The target is a four helix bundle protein from the FCB group.

Target sequence: MKEELFSYRDLAAYQRSKTLVSEIYGILESFPQKETYALCDQLRRAVISIPSNIAEGMGRVSVKEQIHFIEIAFGSLYEVMCQTELAKDLNYISEAQFKNIEETVRDVAKPLSGLRTKRINLVKGIPEGK

Starting minibinder: DDDDDDDARFLMLFFAKLFVAFRRSSGSVEDVFESLISSLPPRRRRLAERLYDKHFGGVDDSEDSVRSAAPDAFDEILNQ

Predicted complex (target, then binder):
């Protein structure tokens, strides 16, 4: 019973999104104070939204709602990519730090895509042999 | 090949930018796409056009429709 309510904790997408949260919070320590309520705030909100929407979606009974929340999580992942590139362009992080974040984003996107595809197949009742 | 990995990194960032820019624009997703590819060298432009035509062709400009199309493009990039 308790395990089914929190089954999202075992998902690779969820666990890797928490890794991404930790990595983003780590790089924010080098950002100048002027960004605290600007880029830092935007990055924090975007990156936290990823595991939050995964958890929210997995708590929904409707498979279509689950897909919707997974797609919202993808949108936040795109925001993190763009905002992290901006941080690199502004010299707040190194190219190596940016490439590490890109790799973690890829590690999140892969299982997140699998979660989405599985649920689309359930809704349509069609094998998705892409 | 090292070029394939660089292409995947480019494409993932490109389509992330497409979605983020579309959300913040009052124009169509096609207008945002055309703006983004206008500065690309021909090889990178062709790569982006192929994925765009496949996954966004015929997609209306509602945020929900574009949000639903973007993960399919990402999935293809990730499975190269």
């Amino acid at each position: 019973m308790k395990e089914e309510l929190f089954s999202y904790r075992d998902l690779a997408a969820y666990q890797r999104s928490k890794t991404l949260v930790s990595e983003i919070y780590g790089i924010l320590e080098s950002f100048p104070q002027k960004e605290t309520y600007a880029l830092c705030d935007q990055l924090r909100r975007a990156v936290i939204s990823i595991p939050s929407n995964i958890a929210e979606g997995m708590g929904r009974v409707s498979v279509k709602e689950q897909i919707h929340f997974i797609e919202i999580a993808f949108g936040s992942l795109y925001e993190v990519m763009c905002q992290t590139e901006l941080a690199k362009d502004l010299n707040y992080i190194s190219e190596a730090q940016f490439k590490n974040i890109e790799e973690t984003v890829r590690d999140v996107a892969k299982p997140l895509s699998g979660l989405r595809t599985k649920r689309i197949n359930l809704v349509k009742g069609i094998p998705e042999g892409k | 090949d090292d070029d394939d990995d660089d292409d995947a990194r480019f494409l993932m960032l490109f389509f992330a930018k497409l979605f983020v820019a579309f959300r913040r624009s009052s124009g169509s997703v096609e207008d945002v796409f055309e703006s983004l590819i206008s500065s690309l060298p021909p090889r990178r432009r062709r790569l982006a056009e192929r994925l765009y035509d496949k996954h966004f062709g015929g997609v209306d400009d509602s945020e929900d429709s574009v949000r639903s199309a973007a993960p399919d493009a990402f999935d293809e990039i990730l499975n190269q």

All structures and binding effects here are computed rather than measured, so experiments might show otherwise.

What happens with methionine in place of the binder's Leu13, which lies against target Met81 and Glu85, and valine in place of Pro71, which meets target Phe74 and Arg116?

Result: Predicted affinity increases, and both swaps are carried forward. Met13 also reaches target Phe98, while the Val71 backbone hydrogen-bonds to target Tyr78. Either may help: methionine has a longer reach, and replacing proline frees a backbone NH.

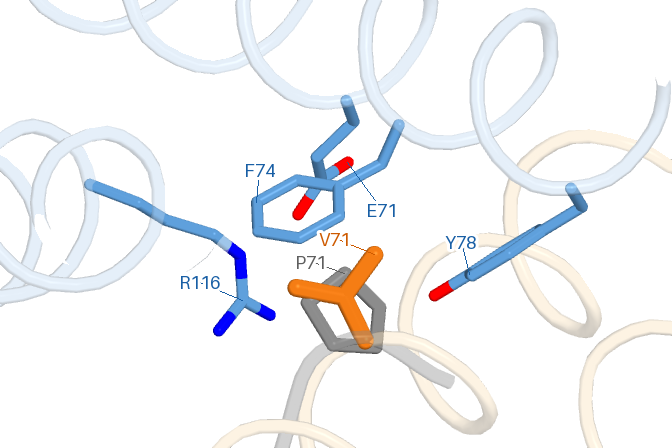
Valine (orange, new) in place of Pro71 (gray, old), with target Phe74, Tyr78 and Arg116 (blue). These views use one predicted model apiece and draw its polar contacts as dashes; the text follows the consensus of the predictions, so the two can differ.

How does the binder fare with leucine in place of Lys17, phenylalanine in place of Val20 and tyrosine in place of Arg67? On the target, the lysine pairs with Glu85, the valine touches Tyr78, Glu79 and Cys82, and the arginine meets Glu71 and Ile72.

Result: This mutant is a far poorer predicted binder, with no reliable placement on the target. Losing positive charges beside glutamates could contribute, as could crowding at position 20.

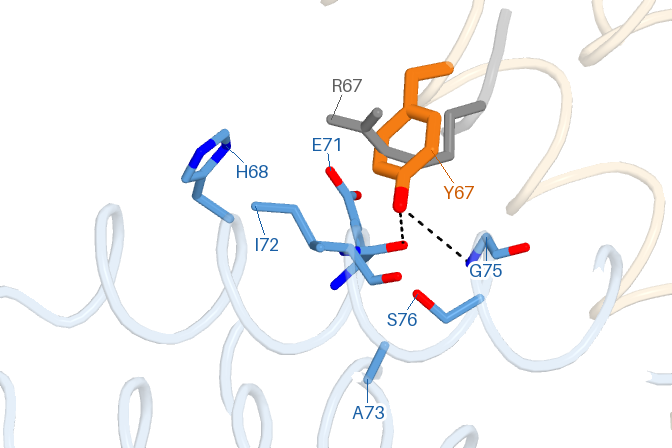
Tyrosine in place of Arg67, with target His68, Glu71 and Ile72.

What about methionine in place of Arg9, valine in place of Ala70 and glutamine in place of Leu78? The old residues respectively pair with target Glu102, touch target Tyr78, and rest on target Ala109 and Lys110.

Result: Predicted affinity decreases sharply. The new side chains keep those neighbors, but the salt bridge to Glu102 disappears, and polar glutamine may suit leucine's nonpolar contact poorly.

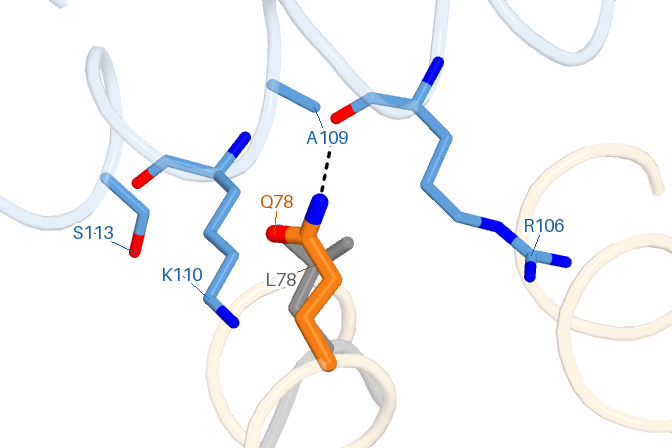
Glutamine in place of Leu78, with target Ala109 and Lys110.

Binder Arg67 touches target Ile72 and hydrogen-bonds to the backbone of target Glu71, while Leu78 covers target Ala109 and Lys110. What comes of glutamate in place of Arg67 and phenylalanine in place of Leu78?

Result: The pair is predicted to be strongly deleterious. Phe78 adds contact with target Arg106, but Glu67 brings a negative charge close to target Glu71, making repulsion a plausible cause.

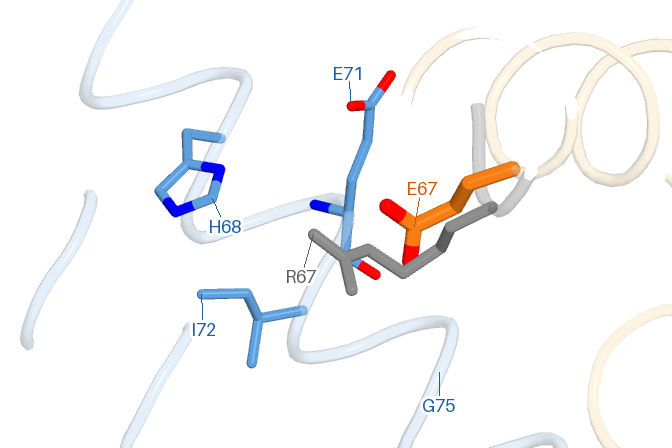
Glutamate in place of Arg67, with target Glu71 and Ile72.

What if the binder has histidine in place of Arg9, glutamate in place of Asp72 and asparagine in place of Leu78? Arg9 and Asp72 form salt bridges with target Glu102 and Arg116 respectively, and Leu78 sits on target Ala109 and Lys110.

Result: These swaps are predicted to impair binding greatly. Glu72 keeps its bridge and His9 hydrogen-bonds to target Glu102, but Asn78 makes no lasting contact. Lost packing at 78 and lost charge at 9 are both suspects.

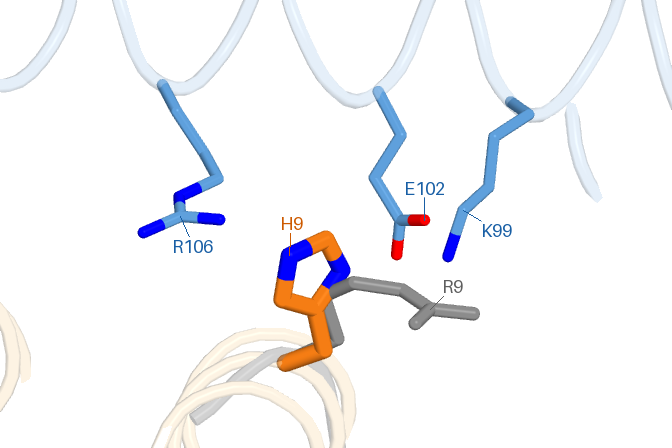
Histidine in place of Arg9, with target Lys99, Glu102 and Arg106.

What is the effect of alanine in place of Arg9, phenylalanine in place of Arg23 and methionine in place of Leu78? The arginines pair with target Glu102 and Glu79 respectively, and the leucine meets target Ala109 and Lys110.

Result: Predicted affinity decreases. Met78 preserves the packing, but Ala9 only grazes the target and Phe23 finds no stable partner, so the missing salt bridges may account for the drop.

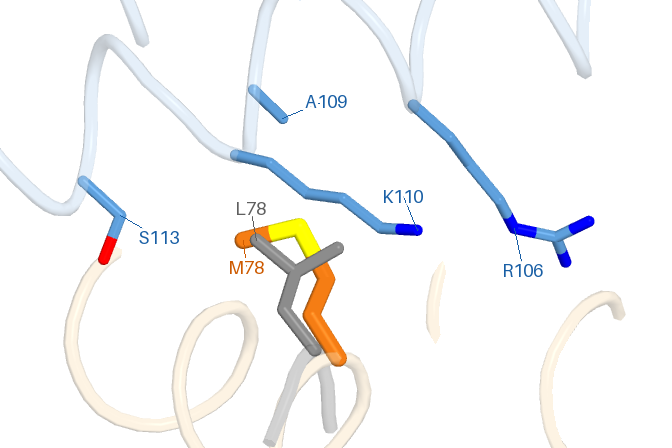
Methionine in place of Leu78, with target Ala109 and Lys110.

How does a mutant do with lysine in place of Ser68, glutamate in place of Val71 and tyrosine in place of Leu78? On the target, the serine hydrogen-bonds to Glu71 and Arg116, the valine contacts Phe74, Tyr78 and Arg116, and the leucine touches Ala109 and Lys110.

Result: It is a much poorer predicted binder, and its bound position is uncertain. Larger, charged side chains may not fit where serine and valine sit.

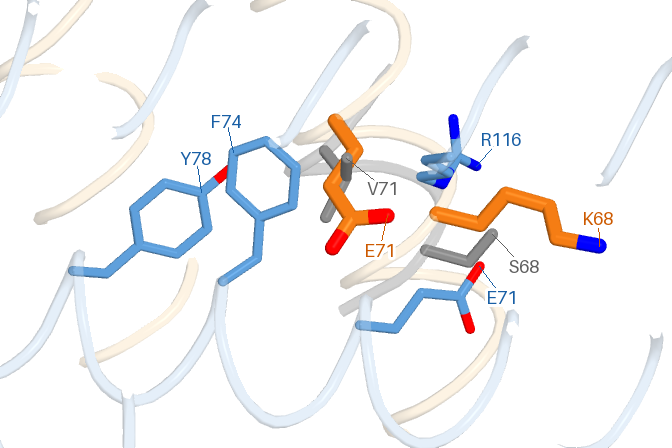
Glutamate in place of Val71 and lysine in place of Ser68, with target Glu71, Phe74 and Arg116.

Binder Ala16 and Phe74 both touch target Tyr78 and Met81, and Lys17 pairs with target Glu85. What follows from proline in place of Ala16, glutamine in place of Lys17 and tyrosine in place of Phe74?

Result: The combination is predicted to be neutral and is not kept. Pro16 retains target Tyr78, Gln17 loses the salt bridge, and Tyr74 meets target Phe74, Tyr78 and Ala109. Gains and losses may cancel.

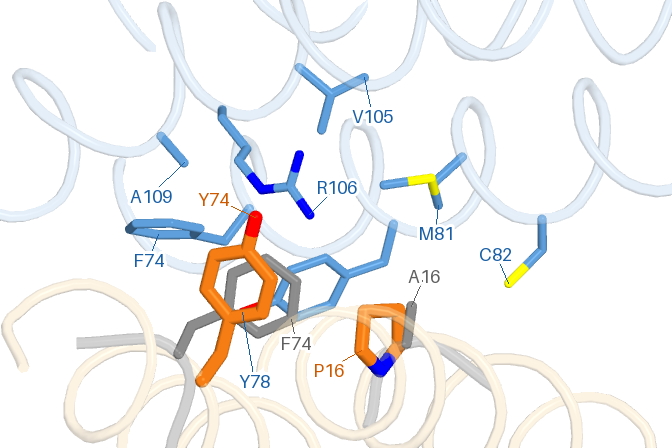
Tyrosine in place of binder Phe74 and proline in place of Ala16, with target Phe74, Tyr78 and Met81.

What happens with threonine in place of Arg67, which contacts target Glu71 and Ile72, and lysine in place of Leu78, which contacts target Ala109 and Lys110?

Result: Predicted affinity decreases steeply, and no dependable complex emerges. Threonine lacks arginine's reach and charge, and Lys78 might be repelled by target Arg106 and Lys110.

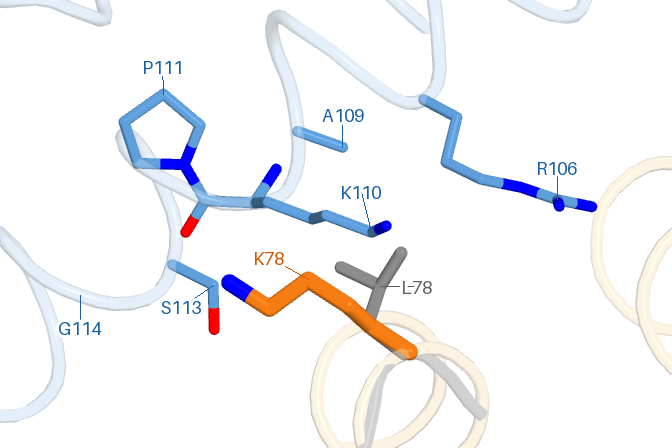
Lysine in place of Leu78, overlaid on the earlier design's pose, with target Arg106, Ala109 and Lys110.

What about tyrosine in place of Asp5, leucine in place of Phe19 and tyrosine in place of Asp64? Asp5 pairs with target Arg106, Phe19 lies over target Gly75 and Tyr78, and Asp64 brushes target His68.

Result: The set is predicted to be highly deleterious. Tyr64 settles against His68, but Tyr5 loses the salt bridge and Leu19 only skims Gly75. A broad ring may cover the surface over this target glycine better.

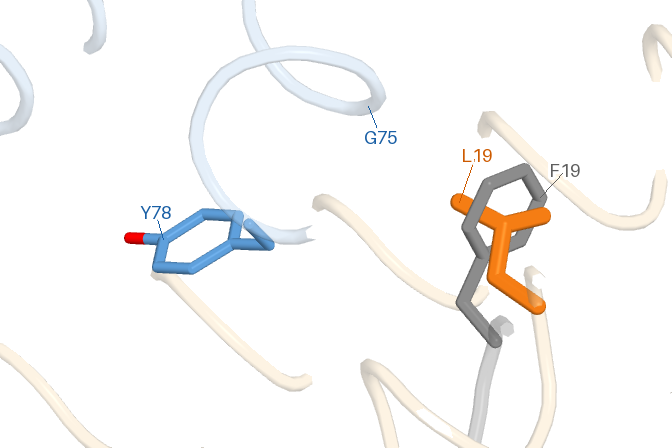
Leucine in place of Phe19, with target Gly75 and Tyr78.

How does the binder respond to glutamate in place of Asp5, tyrosine in place of Phe19 and alanine in place of Val71? Their target partners are, in turn, Arg106; Gly75 and Tyr78; and Phe74, Tyr78 and Arg116.

Result: This mutant is a better predicted binder and becomes the best design so far. All three positions keep their contacts, while binder Arg67 gains target Gly75 and Tyr78, and the Phe74 rings of the two chains meet. Helix 4 may sit more snugly, though no single swap can be credited.

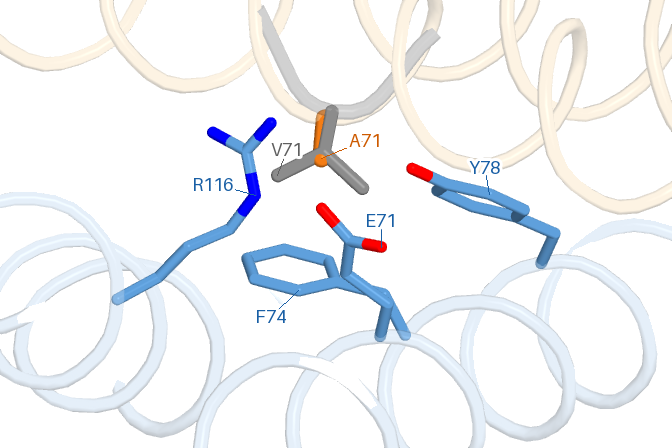
Alanine in place of Val71, with target Phe74, Tyr78 and Arg116.

What comes of leucine in place of Glu5, the partner of target Arg106, and proline in place of Ala16, which touches target Tyr78 and Met81?

Result: The swaps are predicted to impair binding severely. Pro16 keeps its neighbors, but Leu5 loses hold of the target. Since proline appears in an earlier neutral mutant, the lost salt bridge seems the likelier cause, although helix strain remains possible.

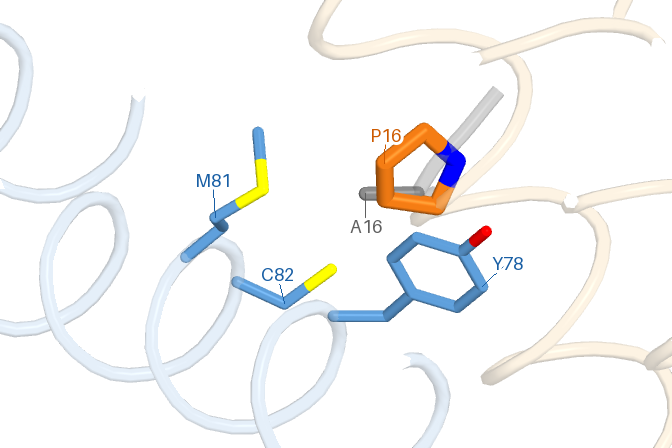
Proline in place of Ala16, with target Tyr78, Met81 and Cys82.

Binder Met12 leans on target Arg106, and Asp72 pairs with target Arg116. What is the effect of leucine in place of Met12 and serine in place of Asp72?

Result: Predicted affinity is about unchanged, and neither swap is kept. Leu12 lightly touches target Met81 and Arg106. Ser72 hydrogen-bonds to target Arg116, perhaps standing in for the salt bridge.

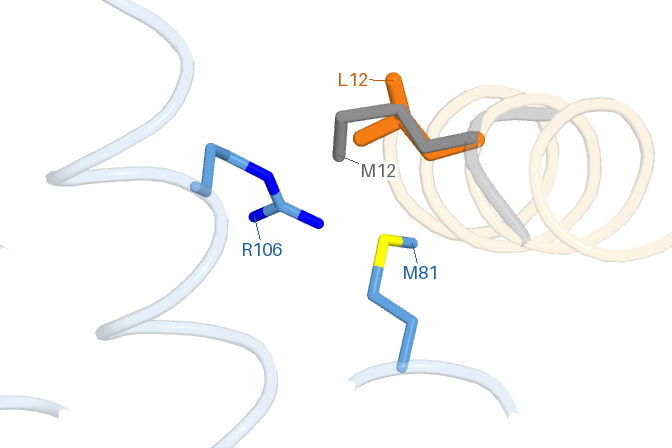
Leucine in place of Met12, with target Met81 and Arg106.

What if the binder has leucine in place of Met13, phenylalanine in place of Tyr19 and tryptophan in place of Phe74? On the target, the methionine meets Met81, Glu85 and Phe98, the tyrosine Gly75 and Tyr78, and the old phenylalanine Phe74, Tyr78 and Met81.

Result: The mutant is predicted to be neutral, so the best design so far stands. Trp74 additionally reaches target Leu77, Val105 and Ala109, while Leu13 loses target Phe98 and Phe19 loses target Gly75. The larger ring may offset the two reversions.

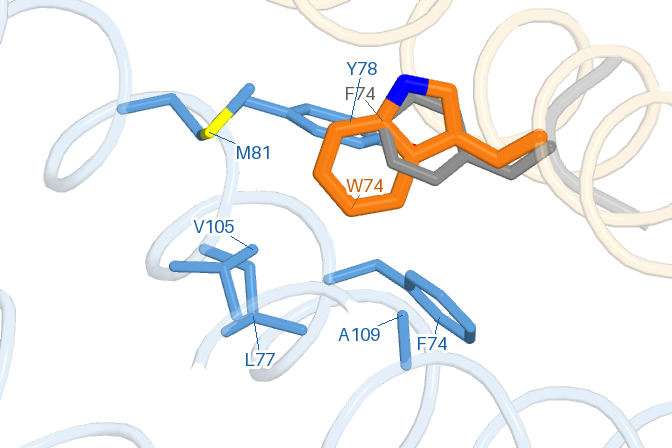
Tryptophan in place of binder Phe74, with target Leu77, Tyr78, Val105 and Ala109.

What follows from histidine in place of Met13, glycine in place of Ala16 and arginine in place of Tyr19? Together these helix 1 residues cover target Gly75, Tyr78, Met81, Glu85 and Phe98.

Result: Predicted affinity decreases greatly, leaving no trustworthy binding arrangement. Polar side chains probably suit this largely nonpolar strip poorly, and glycine may loosen the helix.

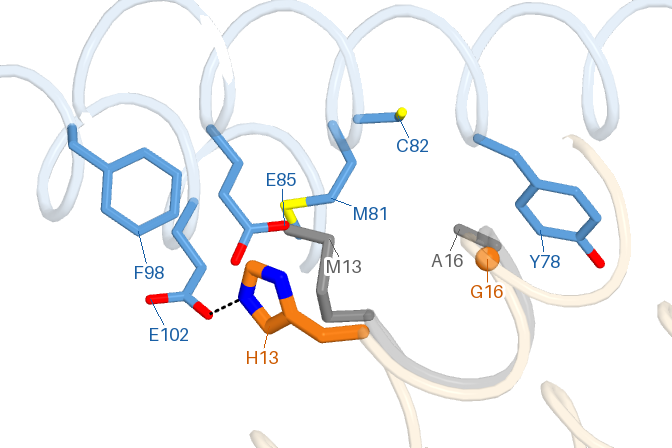
Histidine in place of Met13 and glycine in place of Ala16, with target Tyr78, Met81 and Phe98.

How does the binder fare with histidine in place of Met13, beside target Met81, Glu85 and Phe98, and glutamine in place of Ala71, beside target Phe74, Tyr78 and Arg116?

Result: It is a far poorer predicted binder. His13 gains a hydrogen bond to target Glu102 and Gln71 one to target Arg116, so the new contacts do not explain the drop. Burying polar groups may cost more than these bonds repay.

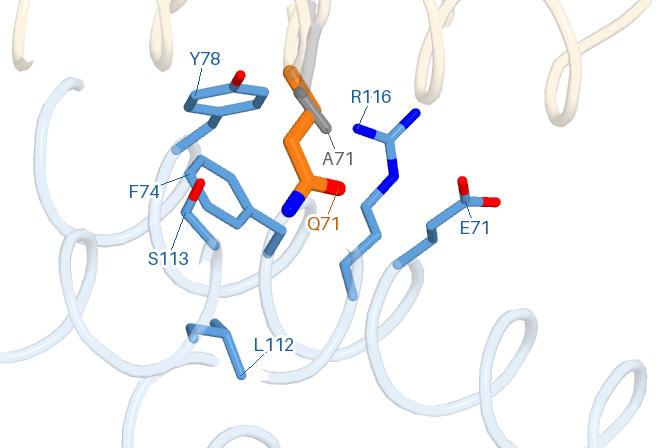
Glutamine in place of Ala71, with target Phe74, Tyr78 and Arg116.

What about tryptophan in place of Met13, which rests on target Met81, Glu85 and Phe98, and glutamine in place of Arg24, which just reaches target Glu79?

Result: Predicted affinity holds roughly level, and the swaps are not adopted. Trp13 adds target Glu102 and Val105 and a hydrogen bond to the target's Met81 backbone, while Gln24 has no regular partner. There appears to be room for a large hydrophobic residue at 13.

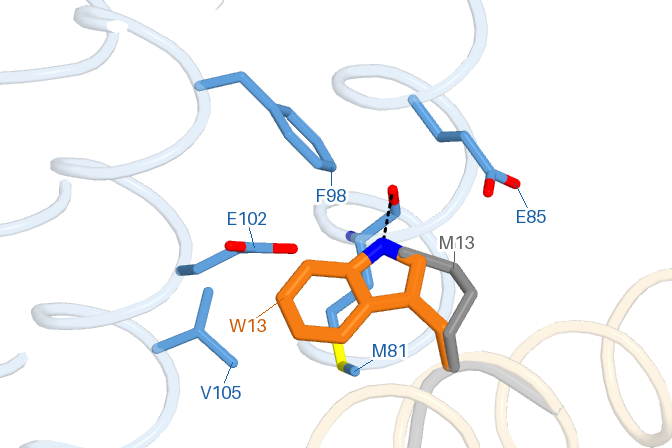
Tryptophan in place of Met13, with target Met81, Phe98 and Val105.

Binder Lys17 touches target Cys82 and pairs with target Glu85, while binder Phe74 nestles among target Phe74, Tyr78 and Met81. What happens with glutamate in place of Lys17 and glutamine in place of Phe74?

Result: The pair is predicted to be very deleterious, and the binder cannot be placed with confidence. Repulsion from Glu85 and the loss of aromatic packing are both plausible reasons.

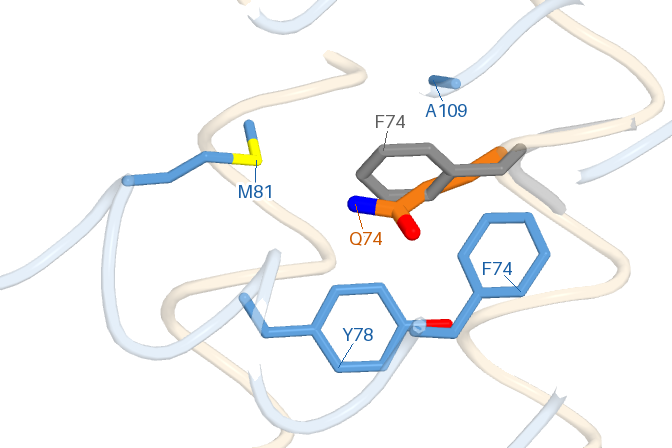
Glutamine in place of binder Phe74, overlaid on the earlier design's pose, with target Phe74, Tyr78 and Met81.

The best design overall has glutamate in place of Asp5, methionine in place of Leu13, tyrosine in place of Phe19 and alanine in place of Pro71. It is a far better predicted binder than the starting design, with a confidently modelled interface.

Its sequence: DDDDEDDARFLMMFFAKLYVAFRRSSGSVEDVFESLISSLPPRRRRLAERLYDKHFGGVDDSEDSVRSAAADAFDEILNQ

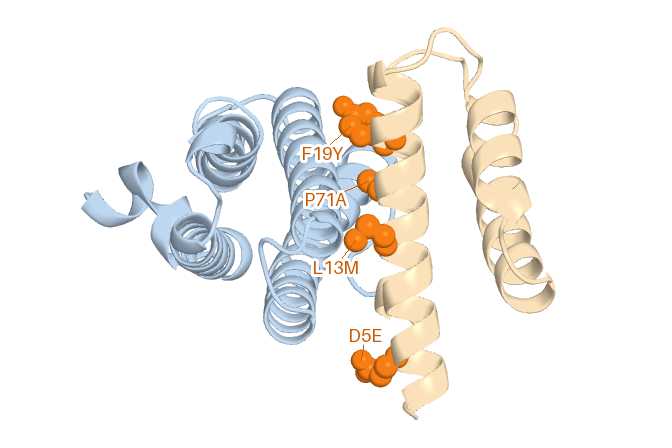
The whole final complex, with the target pale blue, the binder pale orange and side chains that differ from the start as orange spheres.

The predictions favor a binder whose helices 1 and 4 lay a nonpolar face over target Phe74, Gly75, Tyr78, Met81 and Phe98. On the binder, that means a sizable hydrophobic residue at 13, aromatic rings at 19 and 74, compact side chains at 16, 20, 70 and 71, and leucine at 78 against target Ala109 and Lys110.

Around this core they favor complementary charge: an acid at 5 for target Arg106, and bases at 9, 17, 23 and 67 for target Glu102, Glu85, Glu79 and Glu71 respectively. Small polar residues at 68 and 72 engage target Arg116. Because every mutant combines swaps, these preferences are inferences, but the predictions argue against putting polar side chains in the core, removing the salt bridges of helix 1, or adding like charges beside the target's own.